# Minibinder design against Kingella negevensis TsaE

The target is TsaE, the tRNA (adenosine(37)-N6)-threonylcarbamoyltransferase complex ATPase subunit type 1 from Kingella negevensis.

Target sequence: MPYTQFLADETATIQFGRQCAALFRAPAIVYLNGDLGAGKTTFTRGLLRGMGHTGTVKSPTYAIVESYTLPEITINHFDLYRFSTAEEWEDAGLDDLTPNSLCLIEWAQQGSDYVPAPDYIIEFTHQDNGRQCIIHAQTPNAQKELAQWQTTYSTAAN

Starting binder sequence: DEEETRKKLEEFRKVLEENRKEAEEKDKNGDLEKLENVLKEGKPSNAEWLKKLADALAKFVVRTNLSKELKFVLSDYYNYFDLEAYELSQ

Predicted structure:
């Protein structure tokens, strides 16, 4: 059962990302889907802040990946927007970064079947006066994690 | 910083001018004009303006069937303005 959140502005997106820090565990694969400007990187800024990161967070469009090694978790933030072929995932050795980490993958479709299957897919879409964010749990374990997280951080909590 | 942002804005203006023929020809929603109107306001130390600029740029890039190379270049400017807006808002 997916979780749906309306995000009125950038502050709301950052705050929601922060709340999701309690949802995700390593290892996990999370796809961040949405067009340019839909909120993917803003959400990631909030998420990383919720996990204890205090520095700059930017989309790794050129570098393909930015890694954040925190005391309790390693996060690898990927952006595949510039891929010409899906094989670039394998050619760049990106599978070496997926063990024991939380992988946040923007534009995962550019990597096709080379990219690991997701535990979560998060869809960001433009909606009147804001953004809509939908979290889809793709595995039985992720479904259990999402359901438990929902009881703690339900949309009614504000 | 403000001086770096002013330099990036000038580079961005040149990119738009160099690619005006493609941008105007393919723009079906008036997004280019809206983007250029925001750009004329020119407030490089203002987070709210940079956010407005980034949003207008993103809309233009998303809704216009631009060449792949132009999309990449414009997406880089989007990322710069978005990051700078965020950092100034803190």

All structures and binding effects described here are computed, not measured.

## Along binder helix 4

The E87→K variant is predicted to bind worse than the starting design, which serves as the baseline. In helix 4, binder E87 hydrogen-bonds to target T56, whereas lysine only grazes that residue. Losing the hydrogen-bond acceptor may account for the cost in this particular design.

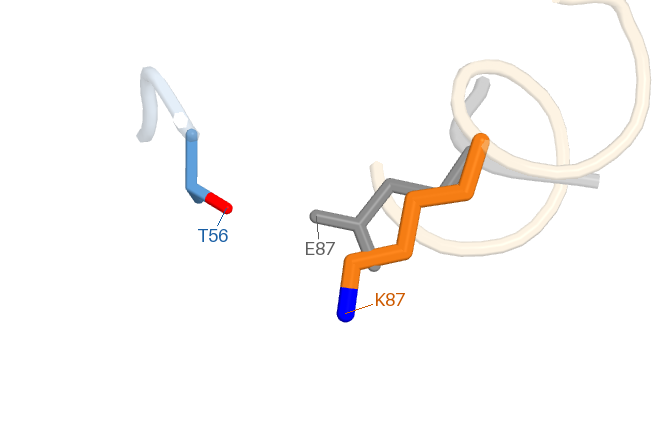
E87→K beside target T56, with the old side chain in gray, the new one in orange and the target in blue. These views use one predicted model apiece and draw its polar contacts as dashes; some don't hold up in repeat predictions, and the text doesn't count them.

Engineered into the baseline, K68→E greatly loosens predicted binding. Neither side chain holds a steady contact with the target, so local interactions do not explain the result. Farther along the helix, binder N79 settles against target T61, binder Y86 trades target I14 for V57, and binder E87 loses its hydrogen bond to target T56.

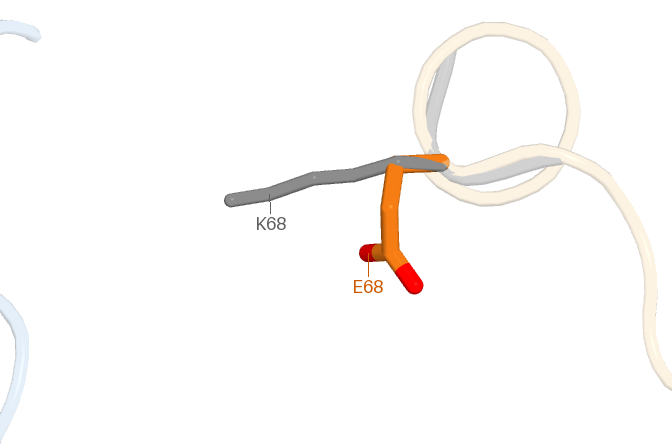
K68→E, with the old binder laid onto the new pose and no target residue near enough to draw.

There is reason to expect that K71→A with F72→K makes binding much weaker. Binder F72 rests against target Y81 and R82, while lysine in its place only brushes Y81. Alanine also gives up the faint contact between binder K71 and target Y81, and the binder shifts on the target. Replacing a hydrophobic ring with a positive charge near an arginine is a plausible cause, though the mutations are not tested separately.

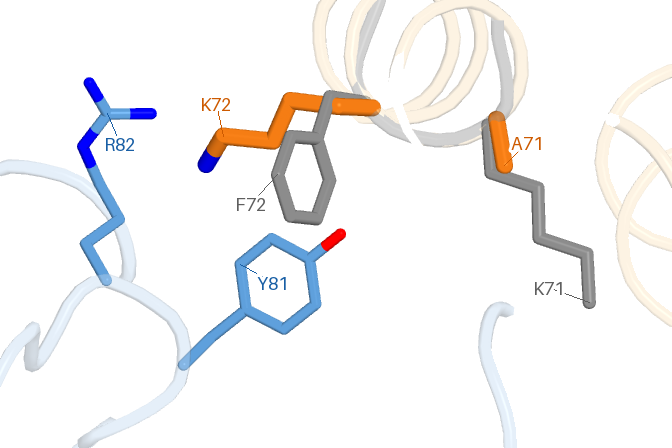
K71→A and F72→K near target Y81 and R82, with the old binder laid onto the new pose.

With F72→L and Y86→F introduced, predicted affinity falls sharply. Binder L72 still meets target Y81 and R82. Binder F86 stays against target R45, but it leaves target I14 and lacks the hydroxyl that bonded to target R49. The visible losses are at position 86, although a poorer fit of leucine could also contribute.

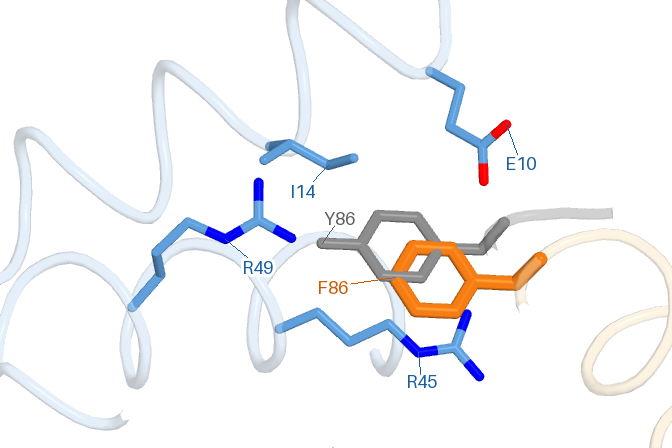
Y86→F among target E10, I14, R45 and R49.

For the variant carrying Y78→L and Y86→H, the modelled interface binds far worse. In the baseline, binder Y78 covers target loop residues L36 and G37, while binder Y86 engages target I14, R45 and R49. The variant cannot be placed reliably on the target, so its contacts are unknown. Shrinking both tyrosines may remove too much anchoring surface.

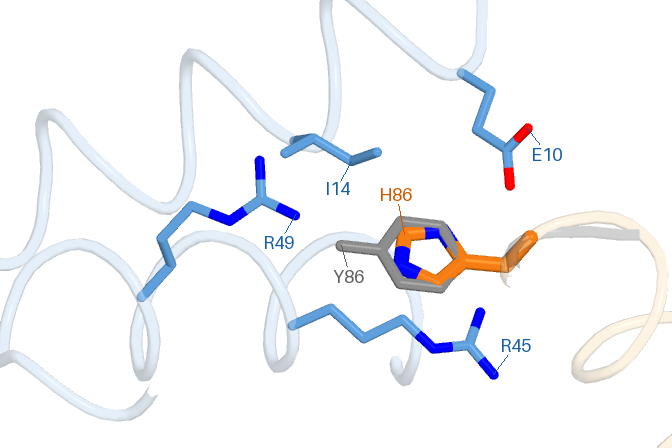
Y86→H near target E10, I14, R45 and R49, with the variant laid onto the earlier design's pose.

## The patches around target Y81 and R45

The S75→H mutation tightens predicted binding, and this variant becomes the baseline. Binder S75, in helix 4, touches target L36 and Y81 and hydrogen-bonds to the latter. Histidine gives up that bond but keeps both neighbors and also reaches target W107. Its ring probably fills this largely hydrophobic site more completely.

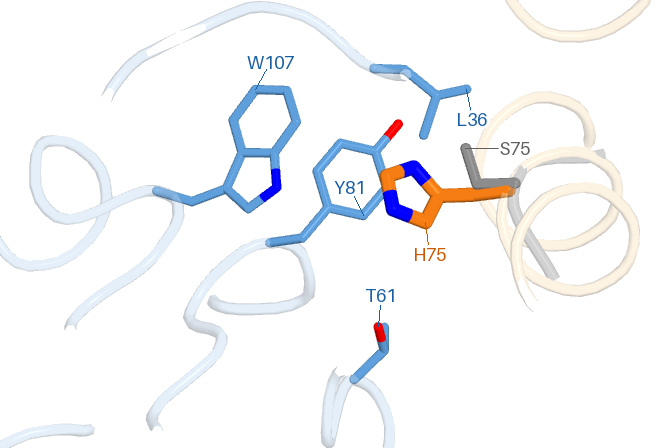
S75→H among target L36, T61, Y81 and W107.

Y86→E with E87→Q is expected to make binding weaker. Binder E86 forms salt bridges with target R45 and R49 but loses the tyrosine's contact with target I14. Binder Q87 drops the hydrogen bond to target T56, and binder L83 also comes away from that threonine. Matching the arginines' charge apparently does not repay these losses.

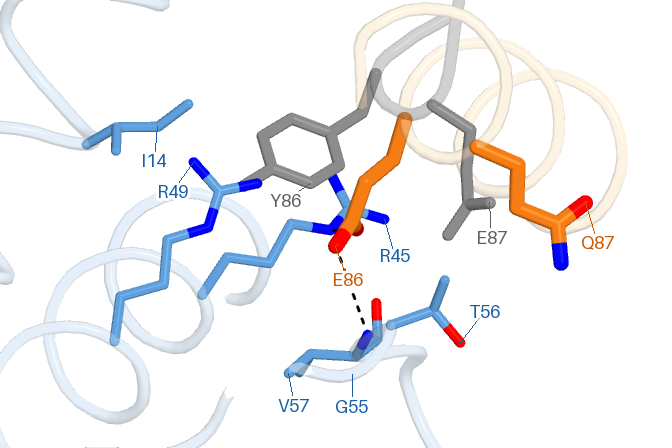
Y86→E and E87→Q near target I14, R45, R49, T56 and V57.

With K68→P and H75→E in place, computed affinity drops steeply. Binder E75 hydrogen-bonds to target Y81, as serine did, but no longer reaches target W107. Proline removes the glancing contact between binder K68 and target S84 and may distort helix 4. Either change could be responsible, and contacts with target Y62 and I14 also suffer.

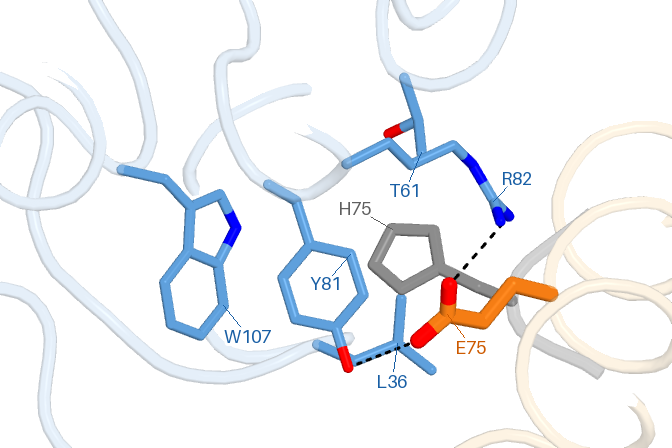
H75→E among target L36, T61, Y81, R82 and W107.

The variant with F72→R and D76→S is predicted to bind far worse. Binder R72 stays against target Y81 and R82 and adds backbone hydrogen bonding with R82, but it brings like charges together. Binder S76 hydrogen-bonds to target Y62 and R82, yet cannot form the aspartate's salt bridge. The likely lesson is that extra hydrogen bonds do not offset a less favorable charge environment around target R82.

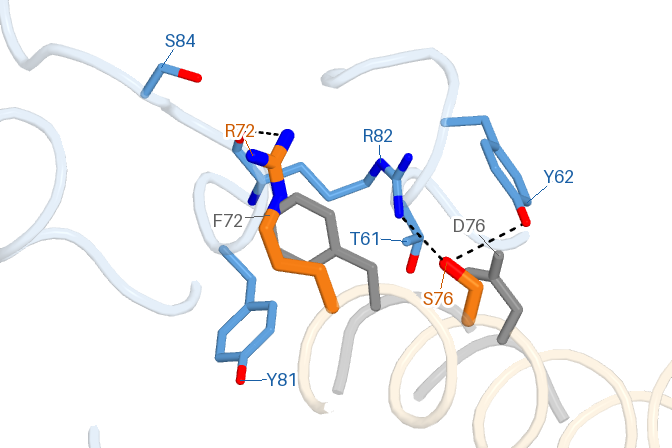
F72→R and D76→S near target T61, Y62, Y81, R82 and S84.

## Around the target's L36 and S59 loops

Built into the baseline, V61→N leaves predicted binding about the same and is not carried forward. Valine and asparagine at this position in binder helix 3 both lie against target L36, which suggests that the contact does not require a hydrophobic side chain.

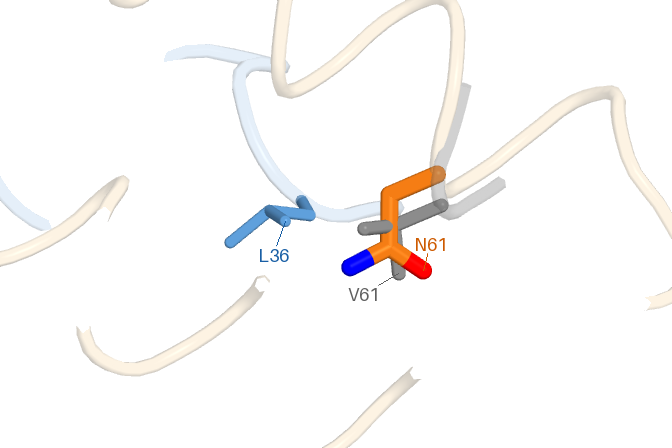
V61→N beside target L36.

There is reason to expect that Y78→E makes binding much weaker. Binder Y78 lies across target L36 and G37, and with glutamate there no dependable bound arrangement emerges. A leucine and a glycine offer a surface suited to a flat ring, with no positive side chain to pair with a carboxylate. This single mutation points to the tyrosine as an anchor.

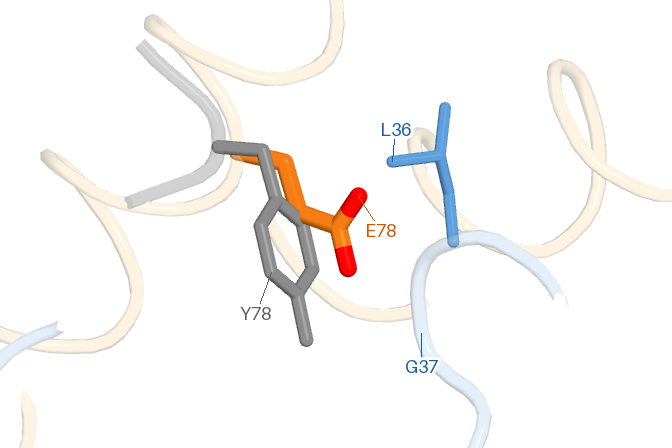
Y78→E beside target L36 and G37.

With N79→H and L83→D introduced in helix 4, predicted affinity rises, and both mutations join the baseline. Binder N79 hydrogen-bonds to target T61, whereas histidine sits against target S59 and T61 and bonds to S59. Binder L83 simply leans on target T56 and K58. Aspartate keeps the K58 contact, forms a salt bridge with target R45, and hydrogen-bonds to the side chain and backbone of target S59.

Nearby, binder H75 gains a hydrogen bond to target D79, and binder E87 bonds to the backbone of target V57. The pair seems to suit this polar loop, though the share of each mutation is unknown.

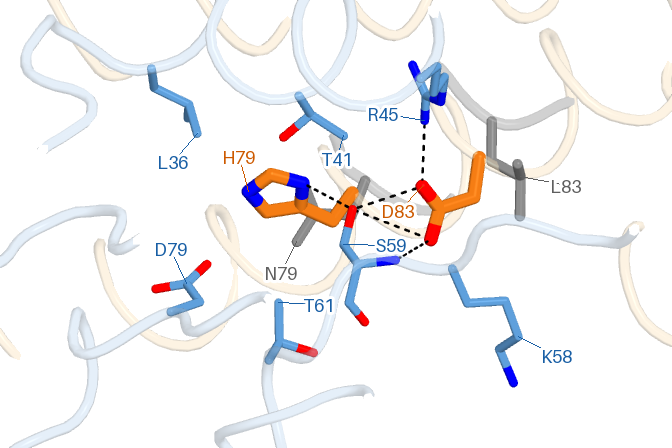
N79→H and L83→D near target R45, K58, S59, T61 and D79.

For the variant combining K51→H and Y78→N, the modelled interface binds worse. In helix 3, binder H51 still touches target E10 but lacks the lysine's salt bridge. Binder N78 reaches target L36 but not G37. The result fits a need for a broad side chain at position 78, although the lost charge pair may matter too.

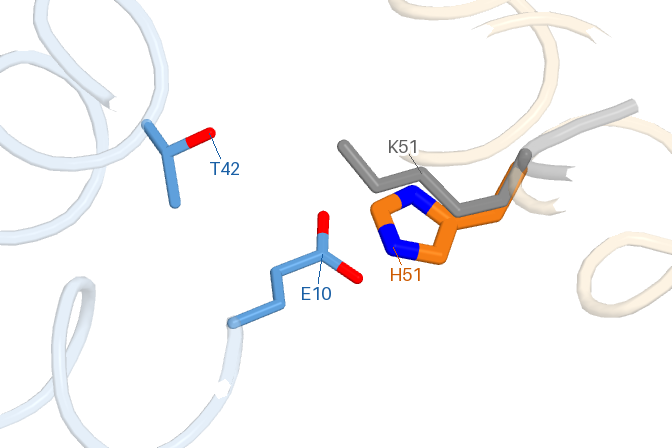
K51→H near target E10 and T42.

## The ends and middle of binder helix 4

Engineered together, F72→I and Y86→W tighten predicted binding and are both carried into the baseline. Binder I72 keeps contact with target Y81 and R82, though a backbone hydrogen bond to R82 disappears. Binder W86 exchanges the tyrosine's hydrogen bond to target R49 for packing across target I14, R45 and R49.

Elsewhere, binder K71 closes onto target Y81, and binder D76 leaves target Y62. A broad indole is well suited to an isoleucine flanked by arginines, but the gain belongs to the two mutations jointly.

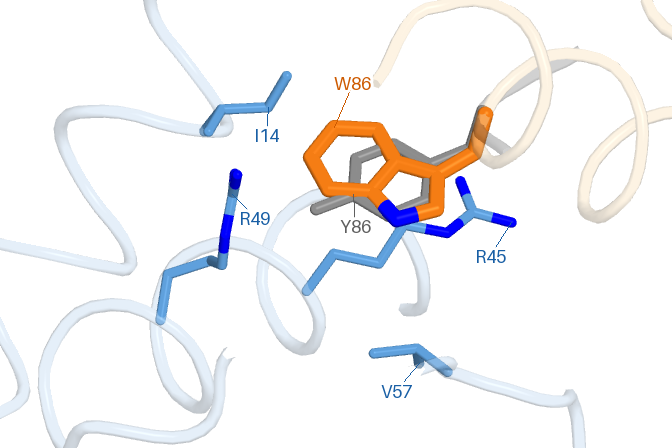
Y86→W among target I14, R45, R49 and V57.

E87→R is expected to make binding neither appreciably stronger nor weaker, so the baseline keeps glutamate. Binder E87 touches target T56 and bonds to the backbone of target V57, while arginine makes no lasting contact. Given the earlier cost of lysine here, the position may matter less once binder D83 and W86 secure this end of the helix.

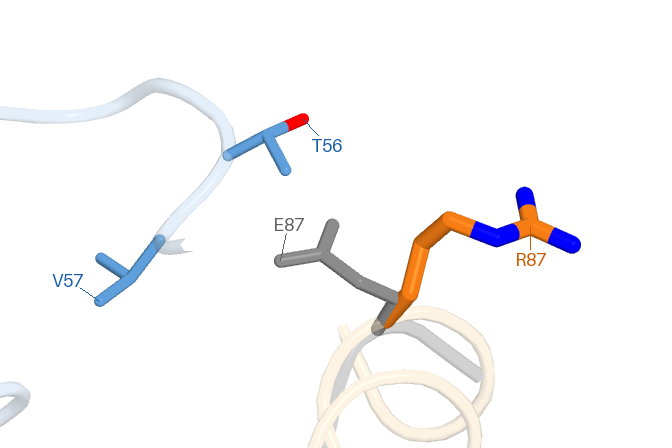
E87→R beside target T56 and V57.

With K71→Y and D76→Y introduced, computed affinity falls. Binder Y71 meets target Y81, as lysine does. Binder Y76 lies against target T61 and Y62 but forfeits the salt bridge to target R82, and binder H75 loses touch with target W107. As with the variant containing D76→S, the outcome is consistent with a preference for an acid opposite target R82.

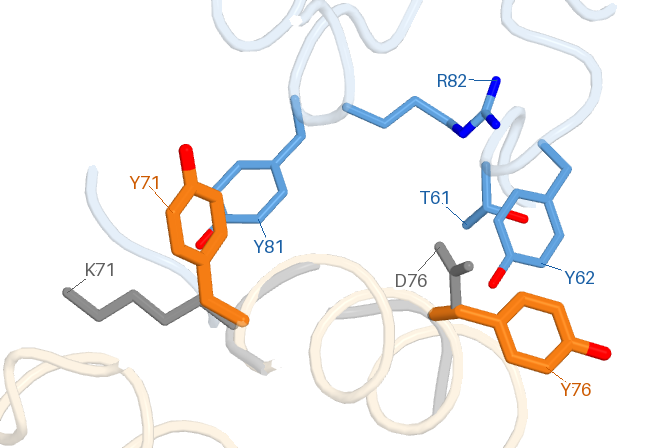
K71→Y and D76→Y near target T61, Y62, Y81 and R82.

The variant with H79→N and W86→Y, which restores two starting residues, is predicted to bind worse. Binder N79 keeps the histidine's contacts with target S59 and T61, while binder Y86 hydrogen-bonds to target R49 instead of lying against it. Other losses are indirect: binder K71 leaves target Y81, binder D83 fits less closely against target S59, and binder E87 loses its bond to target V57. The larger rings may help seat the helix as a whole.

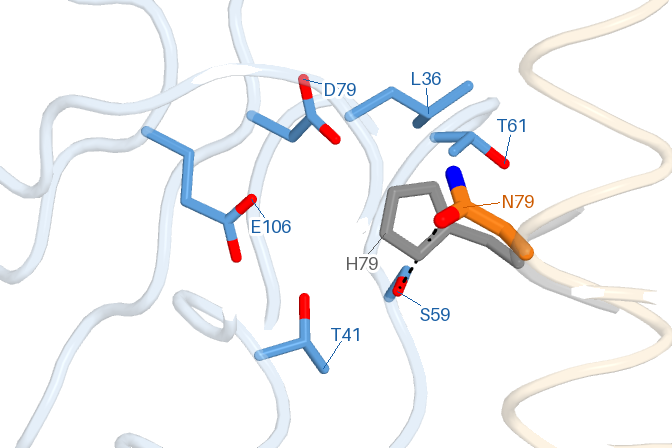
H79→N among target L36, T41, S59, T61, D79 and E106.

Added to the baseline, K68→R and W86→Y roughly preserve predicted binding, and neither is retained. Binder K68 now hydrogen-bonds to the backbone of target Y81, and arginine extends this to the backbone of target F83. Binder Y86 keeps target I14 and R45 but loses R49. Either tyrosine is nearly as good as tryptophan here, or the arginine makes up the difference.

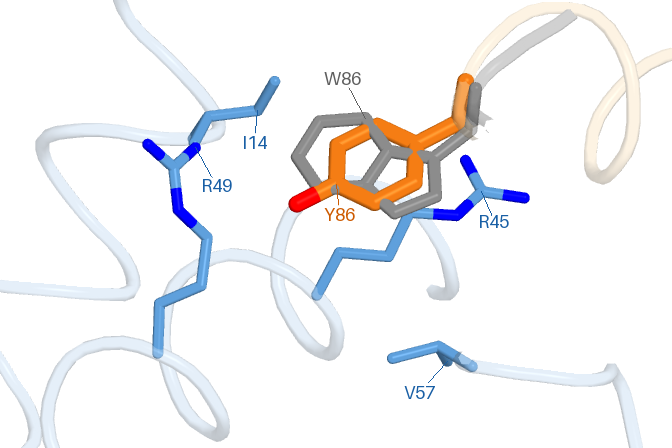
W86→Y among target I14, R45, R49 and V57.

## The whole interface

The best design carries F72→I, S75→H, N79→H, L83→D and Y86→W. It is predicted to bind far better than the starting design, and its interface is modelled with confidence.

Final binder sequence: DEEETRKKLEEFRKVLEENRKEAEEKDKNGDLEKLENVLKEGKPSNAEWLKKLADALAKFVVRTNLSKELKIVLHDYYHYFDDEAWELSQ

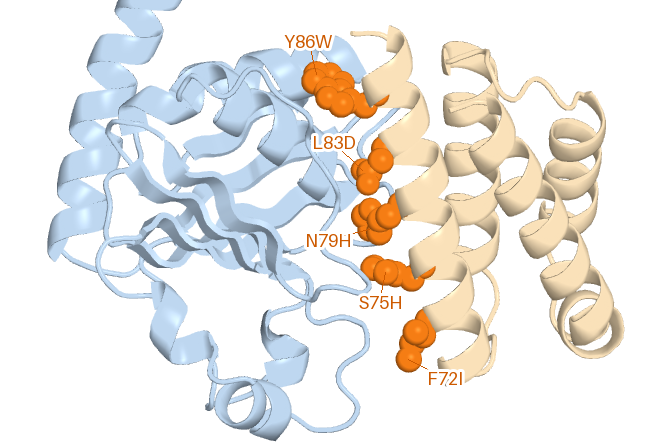
The final complex, with the target in pale blue, the binder in pale orange and side chains that differ from the start as orange spheres.

The predictions favor a binder whose helix 4 carries most of the interface, supported by helix 3 at target E10, D35 and L36. Single mutations give the clearest support to rings at two binder positions: Y78 over target L36 and G37, and H75 reaching target W107. Paired mutations suggest a hydrophobic residue such as isoleucine at binder position 72, and a large aromatic, tryptophan or perhaps tyrosine, at 86 against target I14, R45 and R49.

At the polar sites, the predictions favor binder H79 together with D83 facing target S59 and R45. They also lean toward keeping binder D76 opposite target R82, binder K51 opposite target E10, and a basic residue at binder position 68. Binder position 61 tolerates asparagine, and 87 tolerates arginine in the final design, although lysine there is unfavorable in the starting one.

The predictions argue against glutamate at binder positions 68 and 78. With less certainty about each position, they also disfavor positive charge at 72, loss of the acid at 76, and side chains smaller than tyrosine at 78 or 86.